Biochemist: Which surface of the target does this nanobody cover?

Structural biologist: A patch made mostly of loops, with a little strand, on an acyl-CoA thioesterase from Bacteroidota. Every structure here is computed, and every verdict on binding is a prediction drawn from a modelled interface, with nothing measured.

Biochemist: Here are the sequences, numbered sequentially along each chain, with no antibody numbering scheme.

Target: MLDFTTTLRVRYSEVDPSGFVYNGHYATFYEVGRTAAIKQMGLSYKEVEERGVVMPLIYQNMRFYSPAFYDDLLTIKVIIKEIPKARITFFYEIYNEAGKKINTGENALAFIDKETYRPLRAPAWFVELFQKELDKRG

Starting nanobody: QVKLEESGGGLVQAGGSLRLSCAASGRTDSLVFSGWFRQTPGKERELVAAIIHSNGLTHYADSVKGRFTISRDNAKSTVYLQMNSLKPEDTAVYYCAALEAETLRYYWGPGTQVTVSS

The two are predicted to dock like this:
């Protein structure tokens, strides 16, 4: 439905002695992509928190097809397939410079009231941002 | 299903301490966060403290900040509330709660009474 891209360059601190990116760092790569996607729609997580909402991670799955190495330039594609309701779900595709898909993933975040810690539906102002981006692309 | 059971409540003098425990059983690997709520007669349950399972981030009600500490033991599927410098105003039934990931609904324990005498 909507997709977003950003890039990052693999840093030395992200590779293990074998020369490969340690699998756990892909969670950080997803966070980079997700944060960039939300910001491209005109919102930051700081602004979400200021509006009284926290968004904890519900689950995360990852699949690893090929390694990444120090100084690789990775493209992170973030895909949102559905308008958020009780949660927002993100799909990730990571590509190396050769255009090879090296990793895919999926995660979801809940919407929680910061003061009461009660679950919320996606706020109207969040859904409107998503709808506005859909309209802009169509 | 998730089942929650509190323990450690009781009577304590003002200024004293108690430690509440919440044992979780069942499908505990699907919990997003756990917390403690409290309720006095005639009022709604209010948040006391919460801990997010994925990153350990904690949140406290202003009325208990600096006095209460929430923590979690992953190996035992147990959440704790250390309550220090207790005041008569802390008297309530304390409920353990956990948010389940698939349904985004709370599971609740049966509650444990905490009474703080002046």
């Amino acid at each position: 439905m909507l997709d977003f891209t950003t890039t990052l360059r693999v840093r030395y601190s992200e590779v293990d002695p074998s020369g490969f990116v340690y699998n756990g760092h892909y969670a950080t790569f997803y966070e980079v992509g997700r944060t960039a996607a939300i910001k491209q729609m005109g919102l930051s997580y700081k602004e979400v928190e200021e509006r009284g909402v926290v968004m904890p991670l519900i689950y995360q799955n990852m699949r690893f097809y090929s390694p990444a190495f120090y100084d690789d330039l990775l493209t992170i594609k973030v895909i949102i397939k559905e308008i958020p309701k009780a949660r927002i779900t993100f799909f990730y595709e990571i590509y190396n410079e050769a255009g090879k898909k090296i990793n895919t993933g999926e995660n979801a975040l809940a919407f929680i009231d910061k003061e009461t810690y009660r679950p919320l539906r996606a706020p109207a102002w969040f859904v409107e941002l998503f709808q506005k981006e859909l309209d802009k692309r169509g | 299903q998730v089942k929650l059971e509190e323990s450690g409540g009781g009577l304590v003098q003002a200024g004293g301490s108690l430690r509440l425990s919440c044992a979780a059983s069942g499908r505990t690997d699907s919990l997003v966060f756990s917390g403690w709520f409290r309720q006095t007669p005639g009022k709604e349950r209010e948040l006391v403290a919460a801990i997010i399972h994925s990153n350990g981030l904690t949140h406290y009600a202003d009325s208990v900040k600096g006095r209460f500490t929430i923590s979690r033991d992953n190996a035992k599927s147990t959440v704790y509330l250390q309550m220090n410098s207790l005041k008569p105003e802390d008297t309530a039934v304390y409920y353990c709660a956990a948010l389940e990931a698939e349904t985004l609904r709370y599971y609740w324990g049966p509650g444990t009474q905490v009474t703080v005498s002046s």

Each round modifies the best design so far. What does E102K do in the nanobody's CDR3?

Structural biologist: It ranks about the same and is not kept. Either residue hydrogen-bonds to the target's R87 through its own backbone, which may be why reversing the charge matters so little.

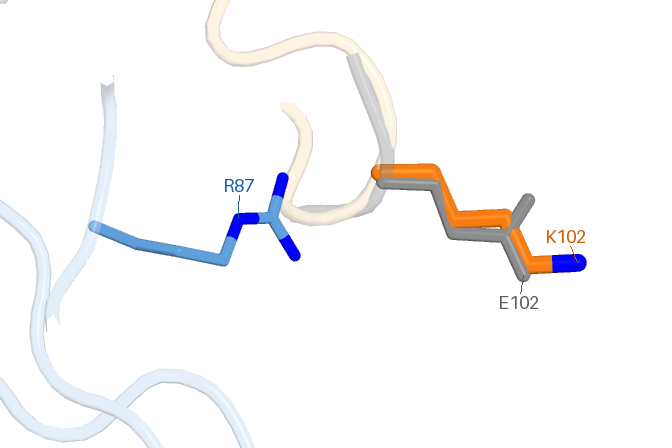
E102K beside the target's R87, with the old side chain gray, the new one orange and target residues blue. Each close-up shows one of several predicted models, with close polar atoms joined by dashes; the text goes by what most predictions agree on, which may be fewer bonds.

Biochemist: And V32Y, in CDR1?

Structural biologist: That ranks far worse. Valine rests against the target's nonpolar P56 and I58, whereas the tyrosine variant cannot be placed reliably. The ring is probably too bulky there.

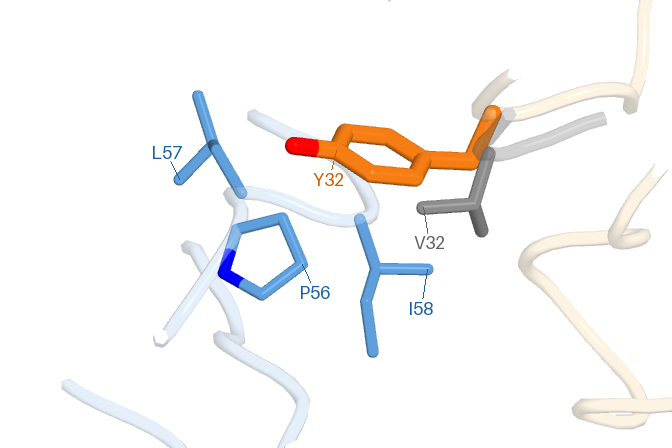
V32Y with the target's P56, L57 and I58.

Biochemist: How does L104W fare in CDR3?

Structural biologist: It comes out behind in the prediction. Leucine touches the target's A86, while tryptophan reaches its I58, A110 and P119 instead. The nanobody also loses the hydrogen bond from E102 to R87, and its framework L47 leaves the target's T116. Fitting the large ring seems to disturb contacts elsewhere.

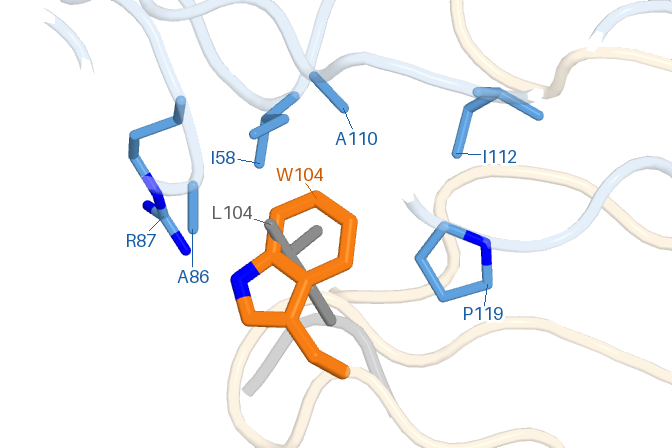
L104W among the target's I58, A86, R87, A110, I112 and P119.

Biochemist: What about A101G, E102K and R105E together, all in CDR3?

Structural biologist: The trio ranks better and becomes the best design so far. G101 only grazes the target's I58 and R87, where alanine made a backbone hydrogen bond to R87. K102 keeps its own bond, position 105 has no stable contact before or after, and L47 slips off the target's T116. These contacts do not explain the gain. E102K was neutral alone, but no single change can take the credit.

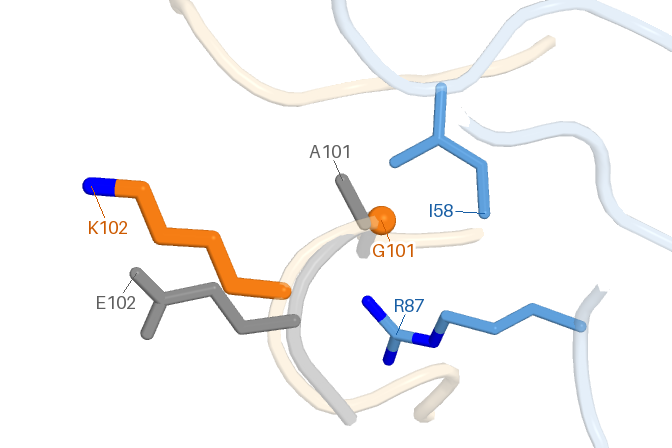
A101G and E102K near the target's I58 and R87.

Biochemist: What happens with A50M in CDR2, plus L99V and K102D in CDR3?

Structural biologist: They are predicted to be very damaging. Beforehand, A50 lies against the target's Y117, L99 against its P119, and K102 bonds to its R87. Afterwards there is no trustworthy binding position. Crowding by methionine or lost reach with valine is plausible, but the effects cannot be separated.

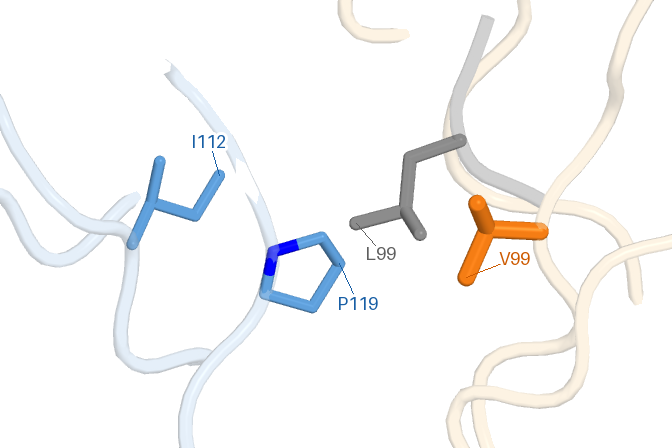
L99V with the target's I112 and P119.

Biochemist: And F33L, H59W and L104W, one in each CDR?

Structural biologist: That set is far inferior by the score. In the best design so far, F33 contacts the target's I112 and Y117, H59 touches Y117 and hydrogen-bonds to the target's K114 backbone, and L104 meets its A86. The variant has no dependable placement. L104W already did harm alone, but that does not settle what the other changes contribute.

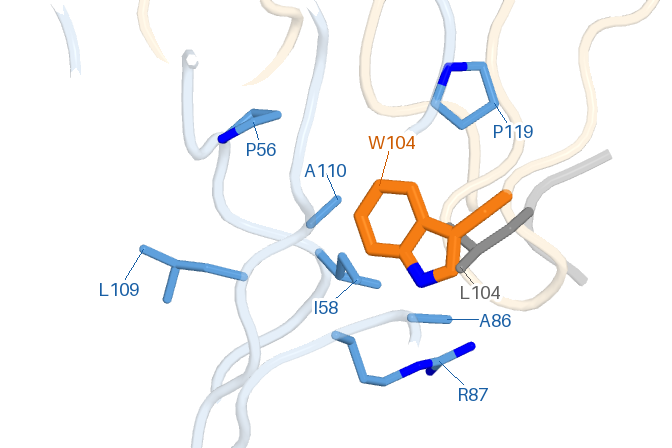
L104W, laid onto the earlier design's pose, with the target's P56, I58, A86, R87, L109, A110 and P119.

Biochemist: What does F33P do?

Structural biologist: It is predicted to be advantageous and is carried forward. Proline keeps both of phenylalanine's partners, the target's I112 and Y117, and the nanobody's L99 now reaches I112 too. A nonaromatic side chain may fit more easily between them.

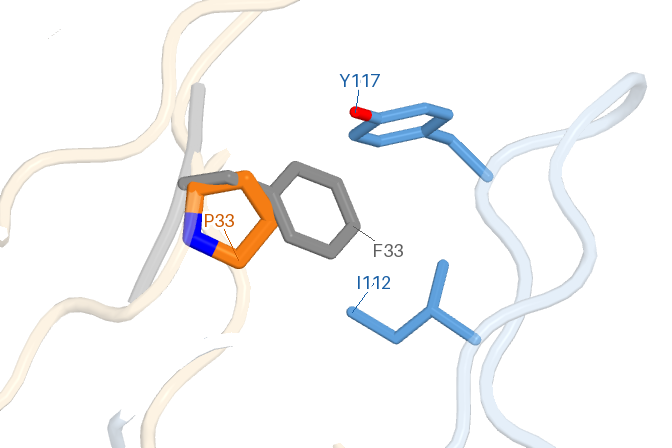
F33P against the target's I112 and Y117.

Biochemist: How about I52A, in CDR2?

Structural biologist: It ranks worse. Isoleucine leans on the target's P56, and alanine has no lasting contact. A methyl group is presumably too short to cover that nonpolar ring.

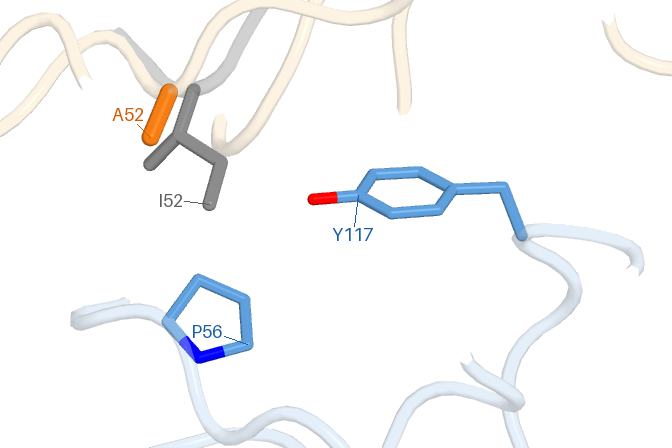
I52A with the target's P56 and Y117.

Biochemist: And P33L?

Structural biologist: Leucine comes out ahead in the prediction, giving a new best design so far. It touches the same target residues, I112 and Y117, while L99 loses its contact with I112, so the contacts alone do not account for the gain. Leucine may fill the space better than proline, without phenylalanine's bulk. Its presence in the earlier losing trio shows how a combination can hide a useful change.

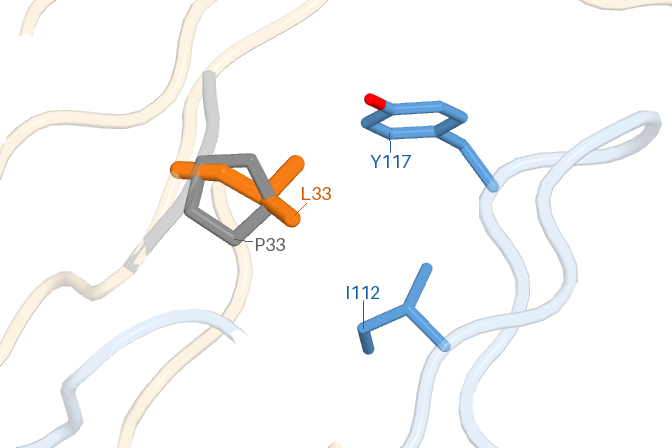
P33L against the target's I112 and Y117.

Biochemist: What comes of L104V?

Structural biologist: It ranks far worse. By now L104 touches both A86 and R87 on the target. Valine keeps only A86, and K102's backbone hydrogen bond to R87 disappears. Tryptophan cost that bond too, so leucine's size may be what seats this loop.

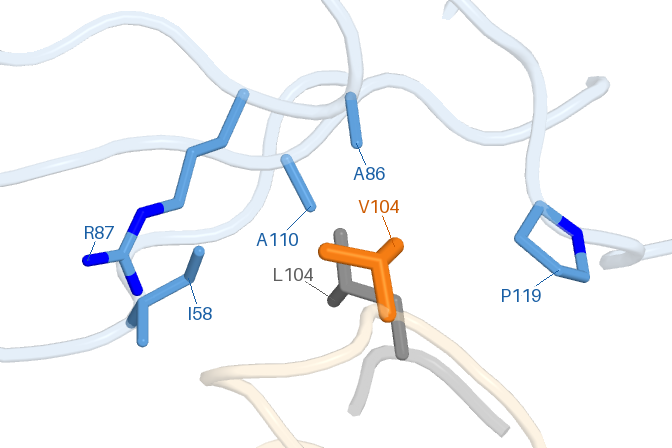
L104V among the target's I58, A86, R87, A110 and P119.

Biochemist: What about A50W?

Structural biologist: It falls far behind in the prediction. Alanine touches only the target's Y117. Tryptophan adds its V54 and K114, with a hydrogen bond to the K114 backbone, while the nanobody's F37 gains Y117 and its L104 gains P119. But the nanobody's H59 loses its bond to K114, V32 leaves P56, and L47 loses a regained contact with T116. The ring appears to shift the interface, and the new contacts do not compensate.

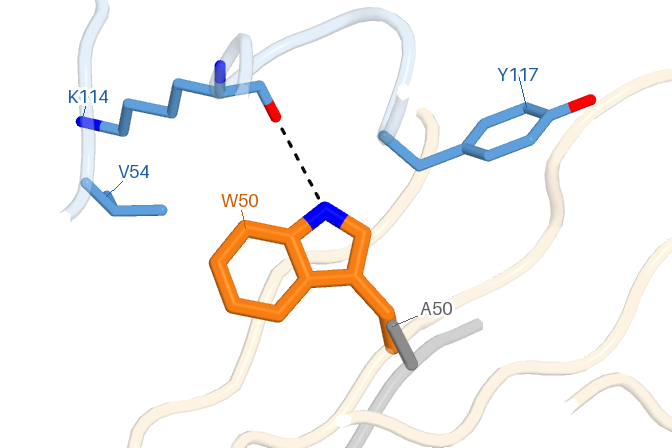
A50W with the target's V54, K114 and Y117.

Biochemist: And V32M, H59I and L99V together?

Structural biologist: They are predicted to be severely damaging. The original residues cover the target's P56, I58, Y117 and P119 and bond to its K114 backbone, but the variant finds no convincing position. Isoleucine cannot make histidine's side-chain hydrogen bond, and L99V has now appeared in two losing sets, yet neither is isolated as the cause.

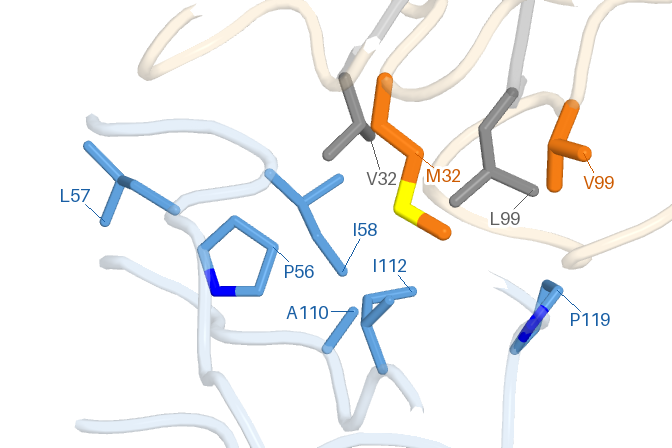
V32M and L99V with the target's P56, L57, I58, A110, I112 and P119.

Biochemist: How does V32I do?

Structural biologist: It is predicted to be tolerated, ranking about level, so valine stays. Isoleucine keeps the contact with the target's I58 but drops P56. There seems to be room for one extra carbon, though not for tyrosine's ring.

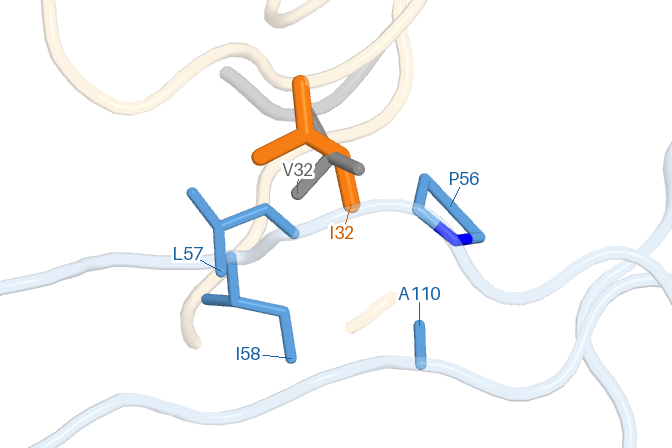
V32I with the target's P56, L57, I58 and A110.

Biochemist: What about L104R?

Structural biologist: It is far inferior by the score. Leucine sits against the target's A86 and R87, while the arginine variant has no reliable placement. A long, positively charged side chain probably suits neither the nonpolar contact nor the neighbouring arginine.

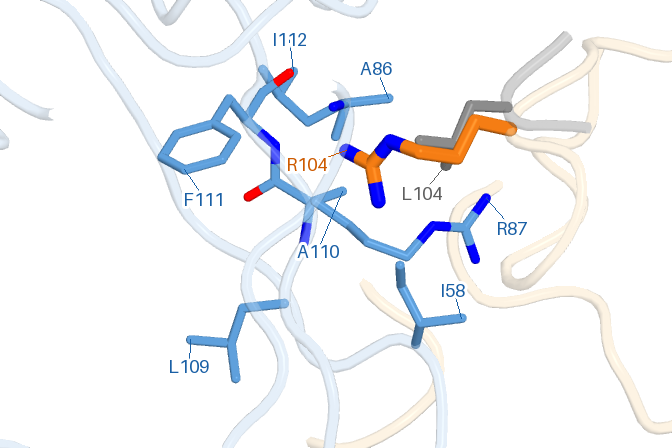
L104R, laid onto the earlier design's pose, with the target's I58, A86, R87, L109, A110, F111 and I112.

Biochemist: And S54N, in CDR2?

Structural biologist: It comes out even in the prediction and is not kept. Both small polar residues touch the target's L57, and the amide apparently adds nothing.

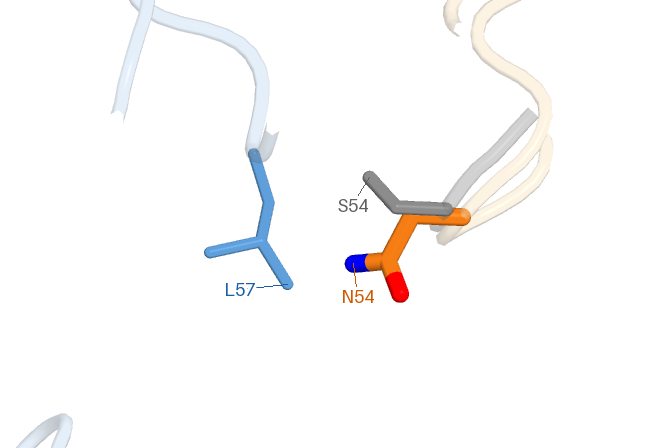
S54N beside the target's L57.

Biochemist: Which design is best overall?

Structural biologist: The one from the P33L round, carrying F33L, A101G, E102K and R105E relative to the start. It ranks far better than the starting nanobody, and its interface is predicted with confidence.

Final nanobody: QVKLEESGGGLVQAGGSLRLSCAASGRTDSLVLSGWFRQTPGKERELVAAIIHSNGLTHYADSVKGRFTISRDNAKSTVYLQMNSLKPEDTAVYYCAALEGKTLEYYWGPGTQVTVSS

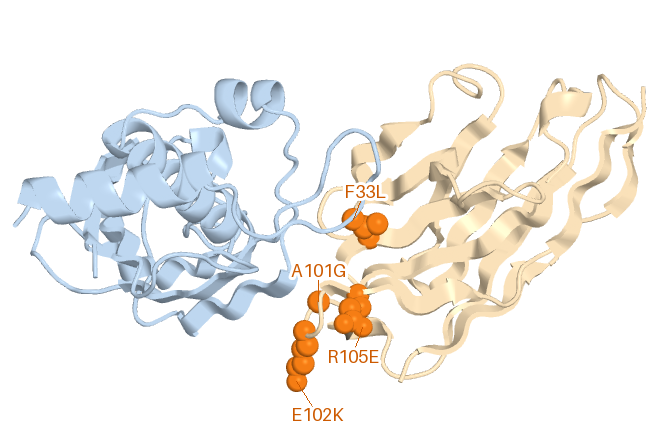
The whole final complex, with the target pale blue, the nanobody pale orange and side chains that differ from the start as orange spheres.

Biochemist: So what does this target want from a binder?

Structural biologist: The predictions favor moderately sized aliphatic side chains on the nanobody: leucine at 33 against the target's I112 and Y117, leucine at 104 against A86 and R87, valine or isoleucine at 32 against I58, and isoleucine at 52 against P56. Position 50, facing Y117, does best as alanine among the residues tried.

The modelled hydrogen bonds all involve backbone. The nanobody's G101 and K102 use theirs to hold the target's R87, with either lysine or glutamate accepted at 102, while its H59 and Y106 bond to the backbone of the target's K114 and Y117. H59 and L99, which covers the target's P119, seem worth keeping, though they were only changed in combinations. The predictions disfavor large aromatic rings at 32, 50 and 104, shorter side chains at 52 and 104, and arginine at 104.